Engineer: The site mixes exposed nonpolar side chains with charges of both signs, so a binder has to cover the former without mismatching the latter. The target is a DNA-binding GntR family transcriptional regulator from Streptosporangiales, possibly a single domain of it, and the binder is a nanobody.

Target: MWEREPNRPVWEQVTEILRDRITSGIYRPKQPIPSLPHLMEEFGIALNTARKAVHALVAEGRVETVRGMGTFVVAPGEKNQE

Starting nanobody: EVQLVESGGGLVQPGGSLRLSCAASDYSLSDFILGWYRQAPGKGREFVAAIFVDGGTLYADSVKGRFTISRDNSKNTVYLQMNSLRAEDTAVYYCAALEDTDDNRRYWGQGTQVTVSS

Backbone model:
């Protein structure tokens, strides 16, 4: 169970945790992140809170929602290869 | 279709300020997540700031403490107050409206040029 800080919005804290999972590679490029129901259960949060955290990641360009399939980590630019 | 129009861009000296505005004429923006993005010459479009329906805000690290996003639903407008401007802030700034749904649908403005130069 994660530990909430009372002086900051919950959705912001969840966003930070998910962002860290993306940047550290726990959620791999082109793979789905956990669904909204799973995020609600993991963090003990309401649907709107989970949705807002995911939408923050979408706004940042870190994930993209594909209707009917889930929310997927956006692949980083890897055009350094020949 | 949501049509967004940006304004307020221009030429400003380093350390100066500008306020960008973005409005829609035929659609209410009150149910959208609103954001600002920018694209410098030769670079991809990058996230700057977003404001949620309930007023929560999100900023890129590069602009935190210098830029403030706000919305005025009575004027159907989103703003970006840009302070302490630097040369690296030079870009075309785009506003965007993101539907609060499971779709990736975004609506983009045409952009407004911000140039920070001596």
């Amino acid at each position: 169970m994660w530990e909430r800080e009372p002086n900051r919005p919950v959705w912001e804290q969840v966003t930070e945790i998910l962002r860290d999972r993306i940047t550290s590679g726990i959620y791999r490029p082109k793979q789905p992140i956990p669904s909204l129901p799973h995020l609600m259960e993991e963090f003990g949060i309401a649907l709107n809170t989970a949705r807002k955290a995911v939408h923050a990641l979408v706004a940042e360009g870190r994930v993209e929602t594909v209707r009917g399939m889930g929310t997927f980590v956006v692949a980083p630019g890897e055009k350094n290869q020949e | 279709e949501v049509q967004l129009v940006e304004s307020g861009g221009g030429l400003v000296q380093p350390g100066g300020s500008l306020r960008l505005s973005c409005a829609a004429s035929d659609y209410s923006l009150s149910d959208f997540i609103l954001g600002w993005y920018r694209q410098a010459p030769g670079k991809g479009r990058e996230f700057v700031a977003a404001i949620f329906v309930d007023g929560g805000t999100l900023y890129a690290d590069s602009v935190k403490g210098r830029f403030t996003i706000s919305r005025d639903n009575s004027k159907n407008t989103v703003y970006l107050q840009m302070n302490s401007l630097r040369a690296e802030d030079t870009a075309v700034y785009y506003c965007a409206a993101l539907e609060d749904t499971d779709d990736n649908r975004r609506y983009w403005g045409q952009g407004t040029q911000v140039t920070v130069s001596s």

With each chain numbered sequentially, how do they meet?

Analyst: Every structure and binding outcome here is a computed prediction, with no measurement behind it. The nanobody's CDR2 and framework lie against the target helix bearing K52, H55, A56 and A59, while CDR3 reaches target H55, V58, T65 and R67. The starting design is the current lead, and all changes are to the nanobody.

Engineer: In CDR2, L58 rests against target A56 and E60. Might the L58->K variant be expected to bind more poorly?

Analyst: Yes, much poorer binding is expected, with no reliable pose. Lysine could in principle pair with E60, but leucine's nonpolar cover over A56 probably matters more.

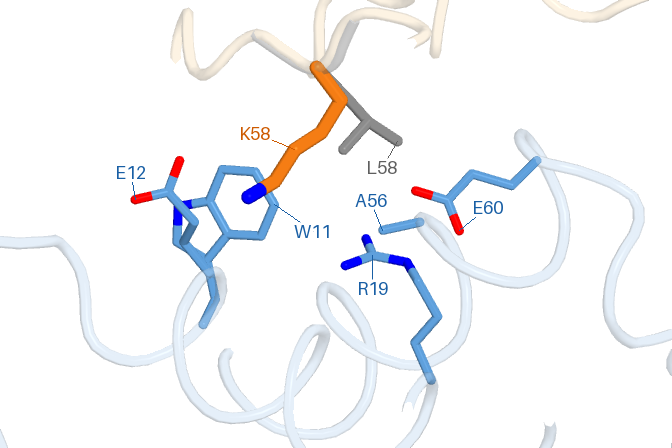
L58->K overlaid on the earlier pose near target A56 and E60, with the old side chain gray, the new one orange and target residues blue. Dashes in these pictures mark polar contacts in a single prediction; only those that persist from model to model count as bonds in the text.

Engineer: A50 grazes target A59, L98 grazes target V58, and D100 hydrogen-bonds to target H55. If A50->S + L98->G + D100->E went in, would the complex be more or less stable?

Analyst: Far less stable, by prediction, and no convincing arrangement emerges. Lost nonpolar bulk or an overlong acid could be responsible; the changes cannot be separated.

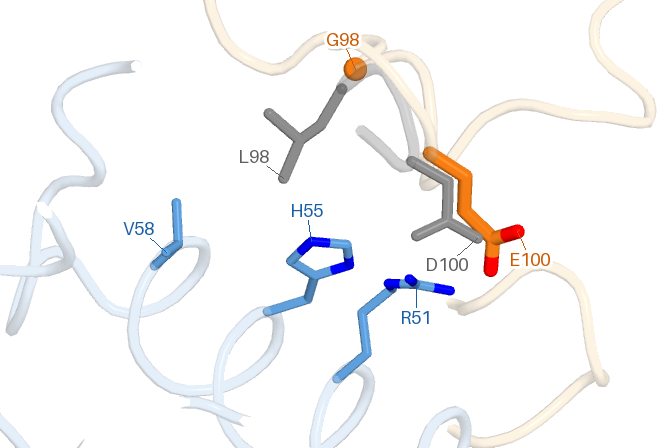
D100->E and L98->G overlaid on the earlier pose, with target R51, H55 and V58.

Engineer: Say whether L98->N alone, at that light CDR3 contact with target V58, hurts or helps.

Analyst: It is predicted to hurt badly, leaving the pose uncertain. So small a contact hardly explains that; leucine may support the loop's shape.

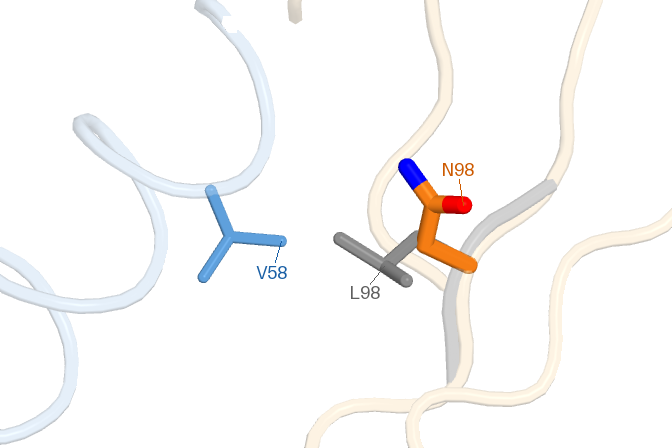
L98->N overlaid on the earlier pose beside target V58.

Engineer: T57 in CDR2 only brushes target W11. Rate T57->I as a change to binding.

Analyst: Neutral, most likely. Isoleucine is just as peripheral in the model, and nanobody N104 slips off target E64. The current lead stays.

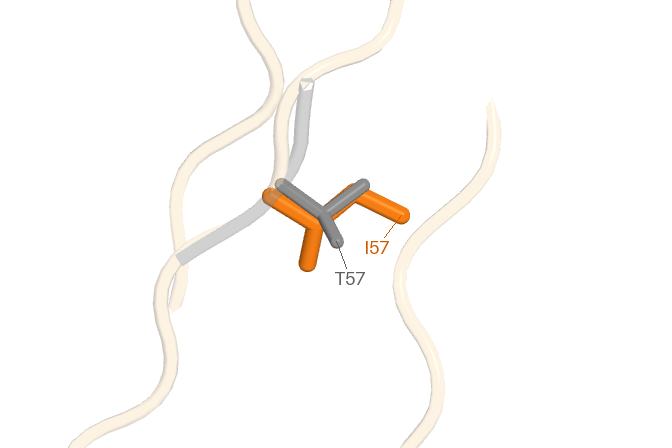
T57->I, with no target residue close enough to draw.

Engineer: L58 covers target A56 and E60, D100 bonds to target H55, and D103 forms a salt bridge with target R67. Might L58->N + D100->Y + D103->N bind more poorly?

Analyst: Yes, far poorer binding is expected, without a dependable pose. Nonpolar packing and an ion pair are disturbed together, so blame is unclear.

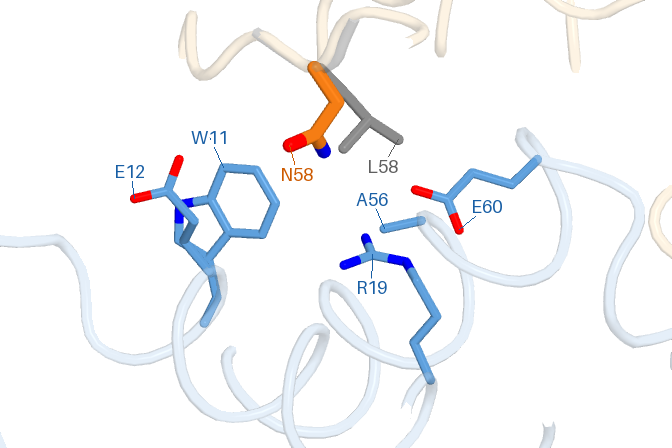
L58->N overlaid on the earlier pose near target A56 and E60.

Engineer: D102 in CDR3 skims target T65. Would D102->E make the complex more or less stable?

Analyst: About equally stable in the prediction. Glutamate keeps the charge and the faint contact, while nanobody N104 trades its contact with target E64 for another hydrogen bond to T65.

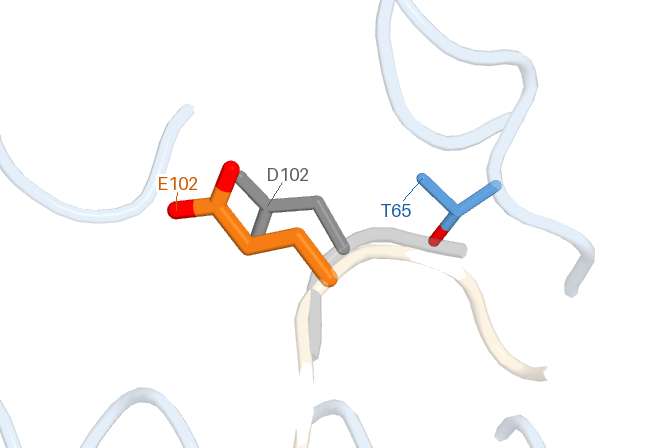
D102->E beside target T65.

Engineer: N104 lies against target E64 and T65, hydrogen-bonding to the latter's backbone. Say whether N104->E hurts or helps.

Analyst: It hurts predicted binding, and the placement becomes uncertain. A new negative charge beside E64 is plausibly repelled.

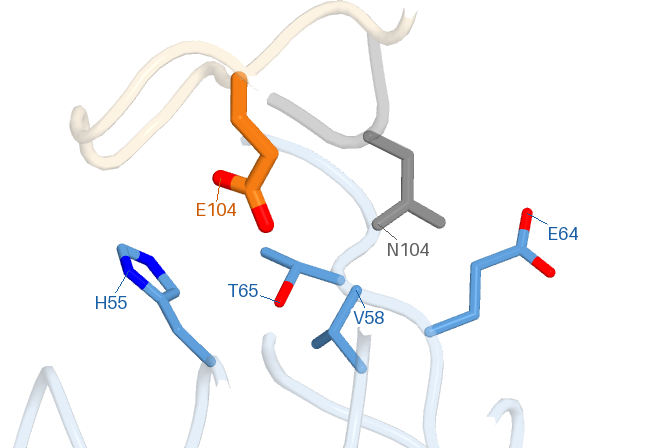
N104->E overlaid on the earlier pose, with target H55, V58, E64 and T65.

Engineer: Rate N104->H, replacing the same asparagine by target E64 and T65.

Analyst: Probably neutral. The modelled histidine hydrogen-bonds to target H55 and T65 and also touches V58, yet extra contacts here apparently buy nothing. The current lead keeps asparagine.

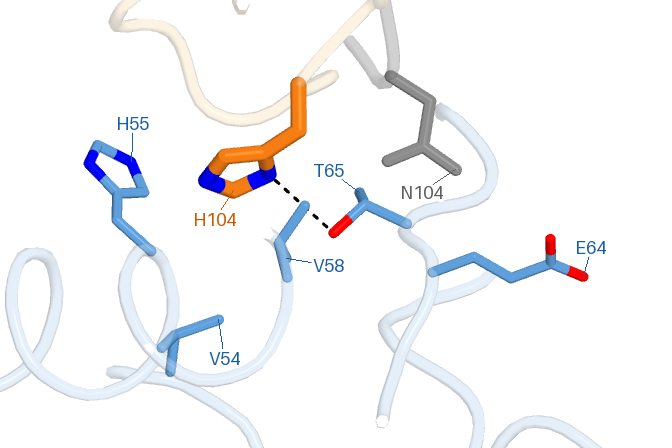
N104->H among target H55, V58, E64 and T65.

Engineer: F52 nestles among target W11, K52, H55 and A56, D54 pairs with target K52, and L98 grazes target V58. Might F52->H + D54->N + L98->F bind more poorly?

Analyst: Yes, much more poorly, by prediction, with no trustworthy pose. A more polar ring and a neutralized acid could both undermine CDR2, though L98->F may contribute.

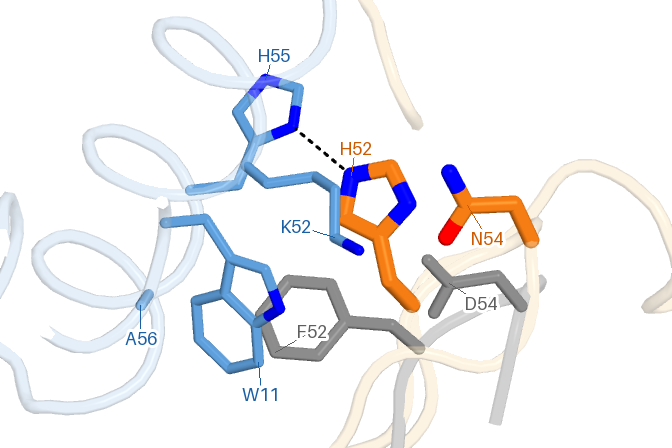
F52->H and D54->N with target W11, K52, H55 and A56.

Engineer: With T57->H, at the threonine brushing target W11, would the complex be more or less stable?

Analyst: Stability should be about the same. Histidine also scarcely reaches W11, suggesting a tolerant edge position.

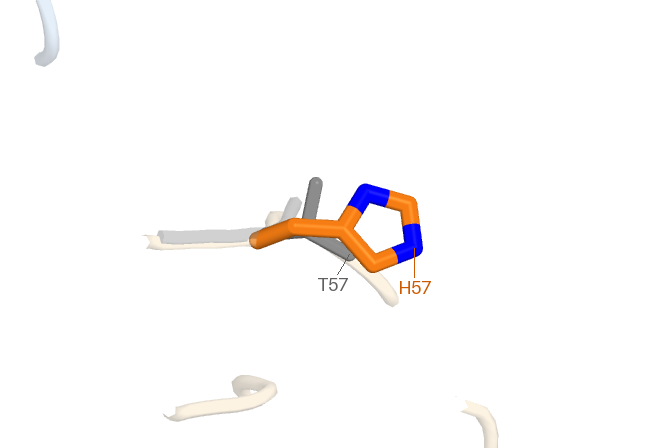
T57->H, with no target residue within drawing range.

Engineer: L58 meets target A56 and E60, T101 makes a backbone hydrogen bond with target H55, and D103 pairs with target R67. Say whether L58->P + T101->S + D103->W hurts or helps.

Analyst: It is expected to hurt severely, and no clear pose is found. Proline may distort the strand and tryptophan cannot keep the salt bridge, but neither effect is isolated.

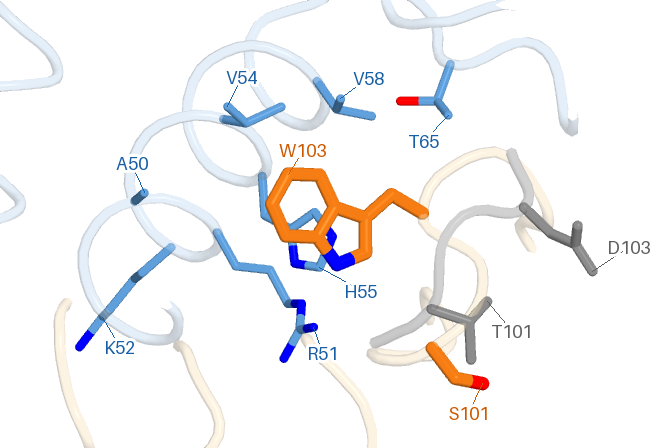
D103->W and T101->S overlaid on the earlier pose near target R51, H55 and T65.

Engineer: F52 sits in its patch by target W11, G56 just reaches target K52, and R106 hydrogen-bonds to the backbone of target V58. Rate F52->R + G56->N + R106->H.

Analyst: Very harmful, most likely; the model cannot settle on a pose. Arginine would bring positive charge beside target K52, and histidine may fall short of V58. The starting design remains the current lead.

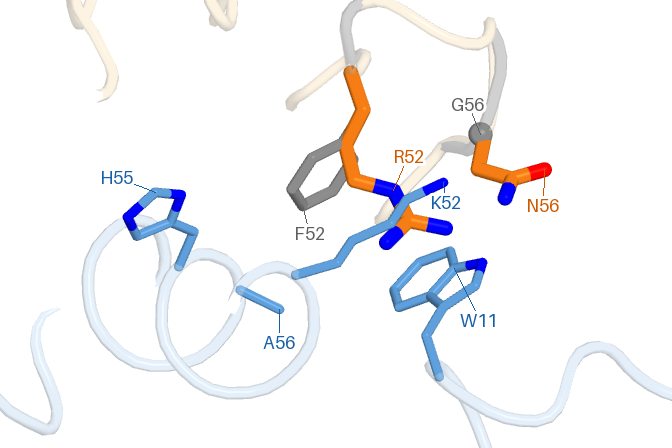
F52->R and G56->N overlaid on the earlier pose, with target W11, K52, H55 and A56.

Engineer: S30 in CDR1 has no consistent contact, while G56 and T57 skim target K52 and W11 respectively. Might S30->I + G56->D + T57->P bind more poorly?

Analyst: No; it should bind better, and it becomes the current lead. D56 lies against target W11 and K52, hydrogen-bonding to the tryptophan and forming a salt bridge with the lysine. I30 makes no lasting contact and P57 stays marginal, while nanobody N104 shifts from target E64 toward V58 and T65. The aspartate is an appealing explanation, but proline could also stiffen the loop, and all three carry forward together.

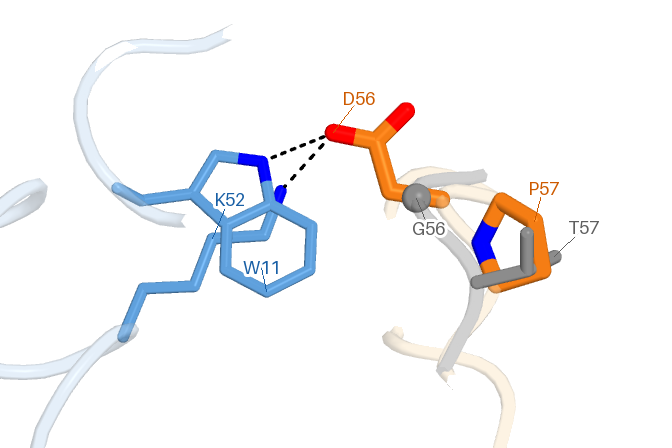
G56->D and T57->P with target W11 and K52.

Engineer: In this lead, D102 lightly touches target R51 and T65. Would D102->I make the complex more or less stable?

Analyst: More stable, as predicted, so it joins the current lead. Isoleucine only grazes T65, which explains little. Since glutamate made no difference, shedding a charge with no firm partner may be what helps.

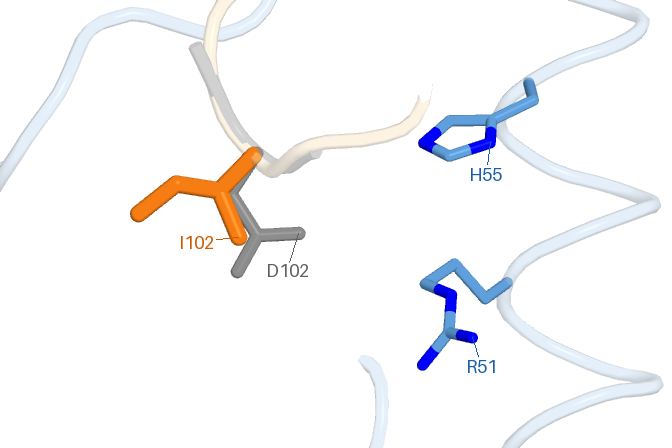
D102->I near target R51 and H55.

Engineer: S28 in CDR1 makes no regular contact. Say whether S28->T hurts or helps.

Analyst: Neither, in the prediction. Threonine does not engage the target either, so serine stays.

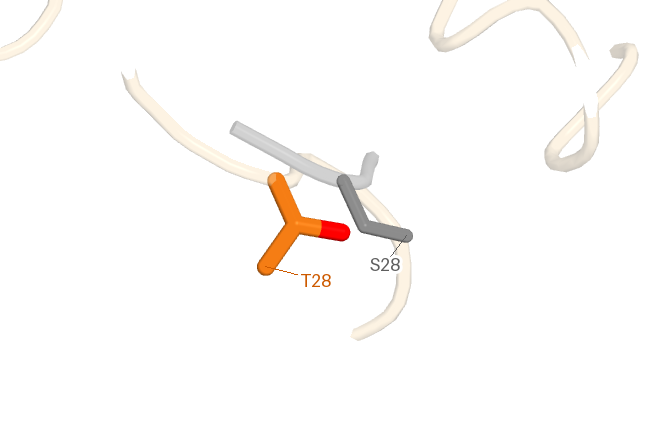
S28->T, with no target residue near enough to show.

Engineer: N104 now touches target E64 and hydrogen-bonds to the backbone of target T65. Rate N104->G.

Analyst: Beneficial, most likely, and it enters the current lead. Glycine makes no persistent contact, but framework Y37 now also presses against target A59. Perhaps a flexible, uncharged residue lets the nanobody seat better, which would fit histidine adding nothing and glutamate hurting.

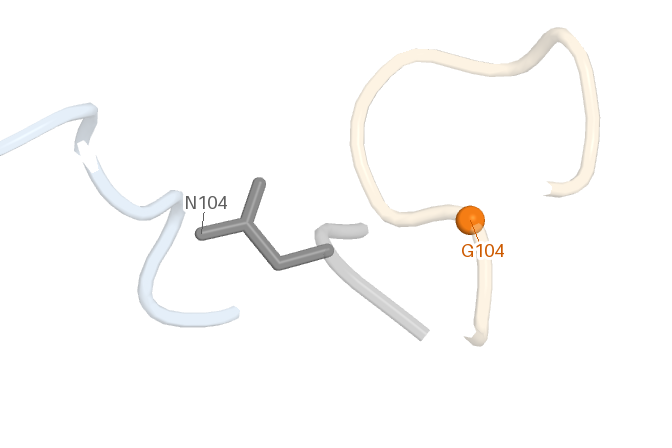
N104->G with the earlier binder overlaid on the new pose and no target residue close enough to draw.

Engineer: I33 leans on target H55, F52 on target W11, K52 and A56, and D103 on target R67. Might I33->G + F52->Y + D103->T bind more poorly?

Analyst: Yes, far poorer binding is expected. G33 and T103 lose touch with the target and the pose moves. Y52 hydrogen-bonds to H55, and nanobody F32 reaches target R51, K52 and H55, but framework Y37 leaves target A59 and F47 leaves target E60. The new contacts seemingly cannot replace those anchors.

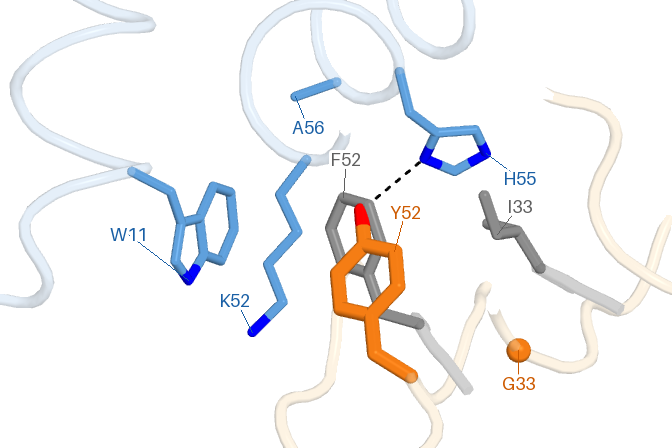
F52->Y and I33->G with target W11, K52, H55 and A56.

Engineer: F32 has no stable contact, D56 bonds to target W11 and K52, and P57 brushes W11. With F32->Y + D56->S + P57->T, would the complex be more or less stable?

Analyst: Less stable, by prediction. Y32 stays disengaged and T57 marginal. S56 touches W11 and hydrogen-bonds to K52, but the salt bridge is gone. Nanobody R45 and W108 pick up target E82 without making up the difference. That fits a role for the aspartate, although proline is lost too.

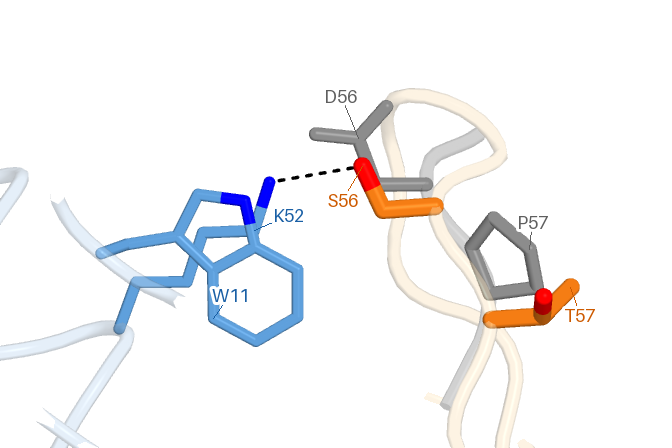
D56->S and P57->T with target W11 and K52.

Engineer: Which design comes out best overall?

Analyst: The one carrying S30->I + G56->D + T57->P + D102->I + N104->G. It is predicted to bind far better than the start, with moderate confidence in the interface, where I102 now rests against target L36.

Final nanobody: EVQLVESGGGLVQPGGSLRLSCAASDYSLIDFILGWYRQAPGKGREFVAAIFVDGDPLYADSVKGRFTISRDNSKNTVYLQMNSLRAEDTAVYYCAALEDTIDGRRYWGQGTQVTVSS

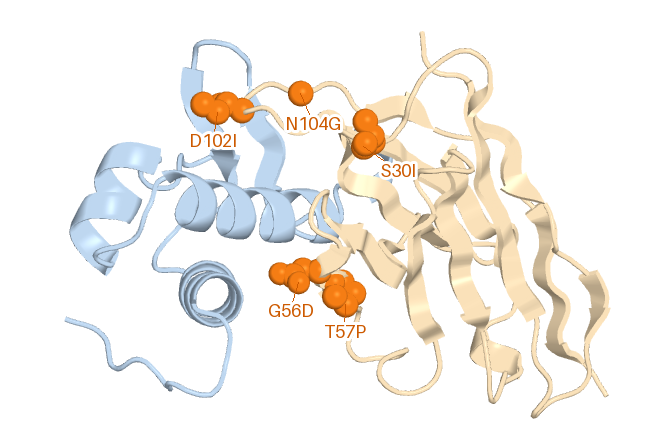
The final complex, with the target pale blue, the binder pale orange and side chains that differ from the start as orange spheres.

Engineer: What does this target want from a binder?

Analyst: The predictions favor nonpolar cover along the target helix: nanobody I33 on H55, F52 against W11, K52 and A56, L58 over A56 and E60, and framework Y37 and F47 at A59. Around that, they favor acids at nanobody positions 54 and 56 facing target K52, with D100 and T101 bonding to target H55, D103 beside target R67, and R106 reaching the backbone of target V58. Most of these were changed only in combination, if at all, so their individual worth is uncertain.

In CDR3, the predictions prefer leucine at 98, a nonpolar residue at 102 and glycine at 104, while position 57 in CDR2 looks tolerant. They argue against lysine at 58, asparagine at 98, an acid at 104 near target E64, and replacing several anchoring residues at once.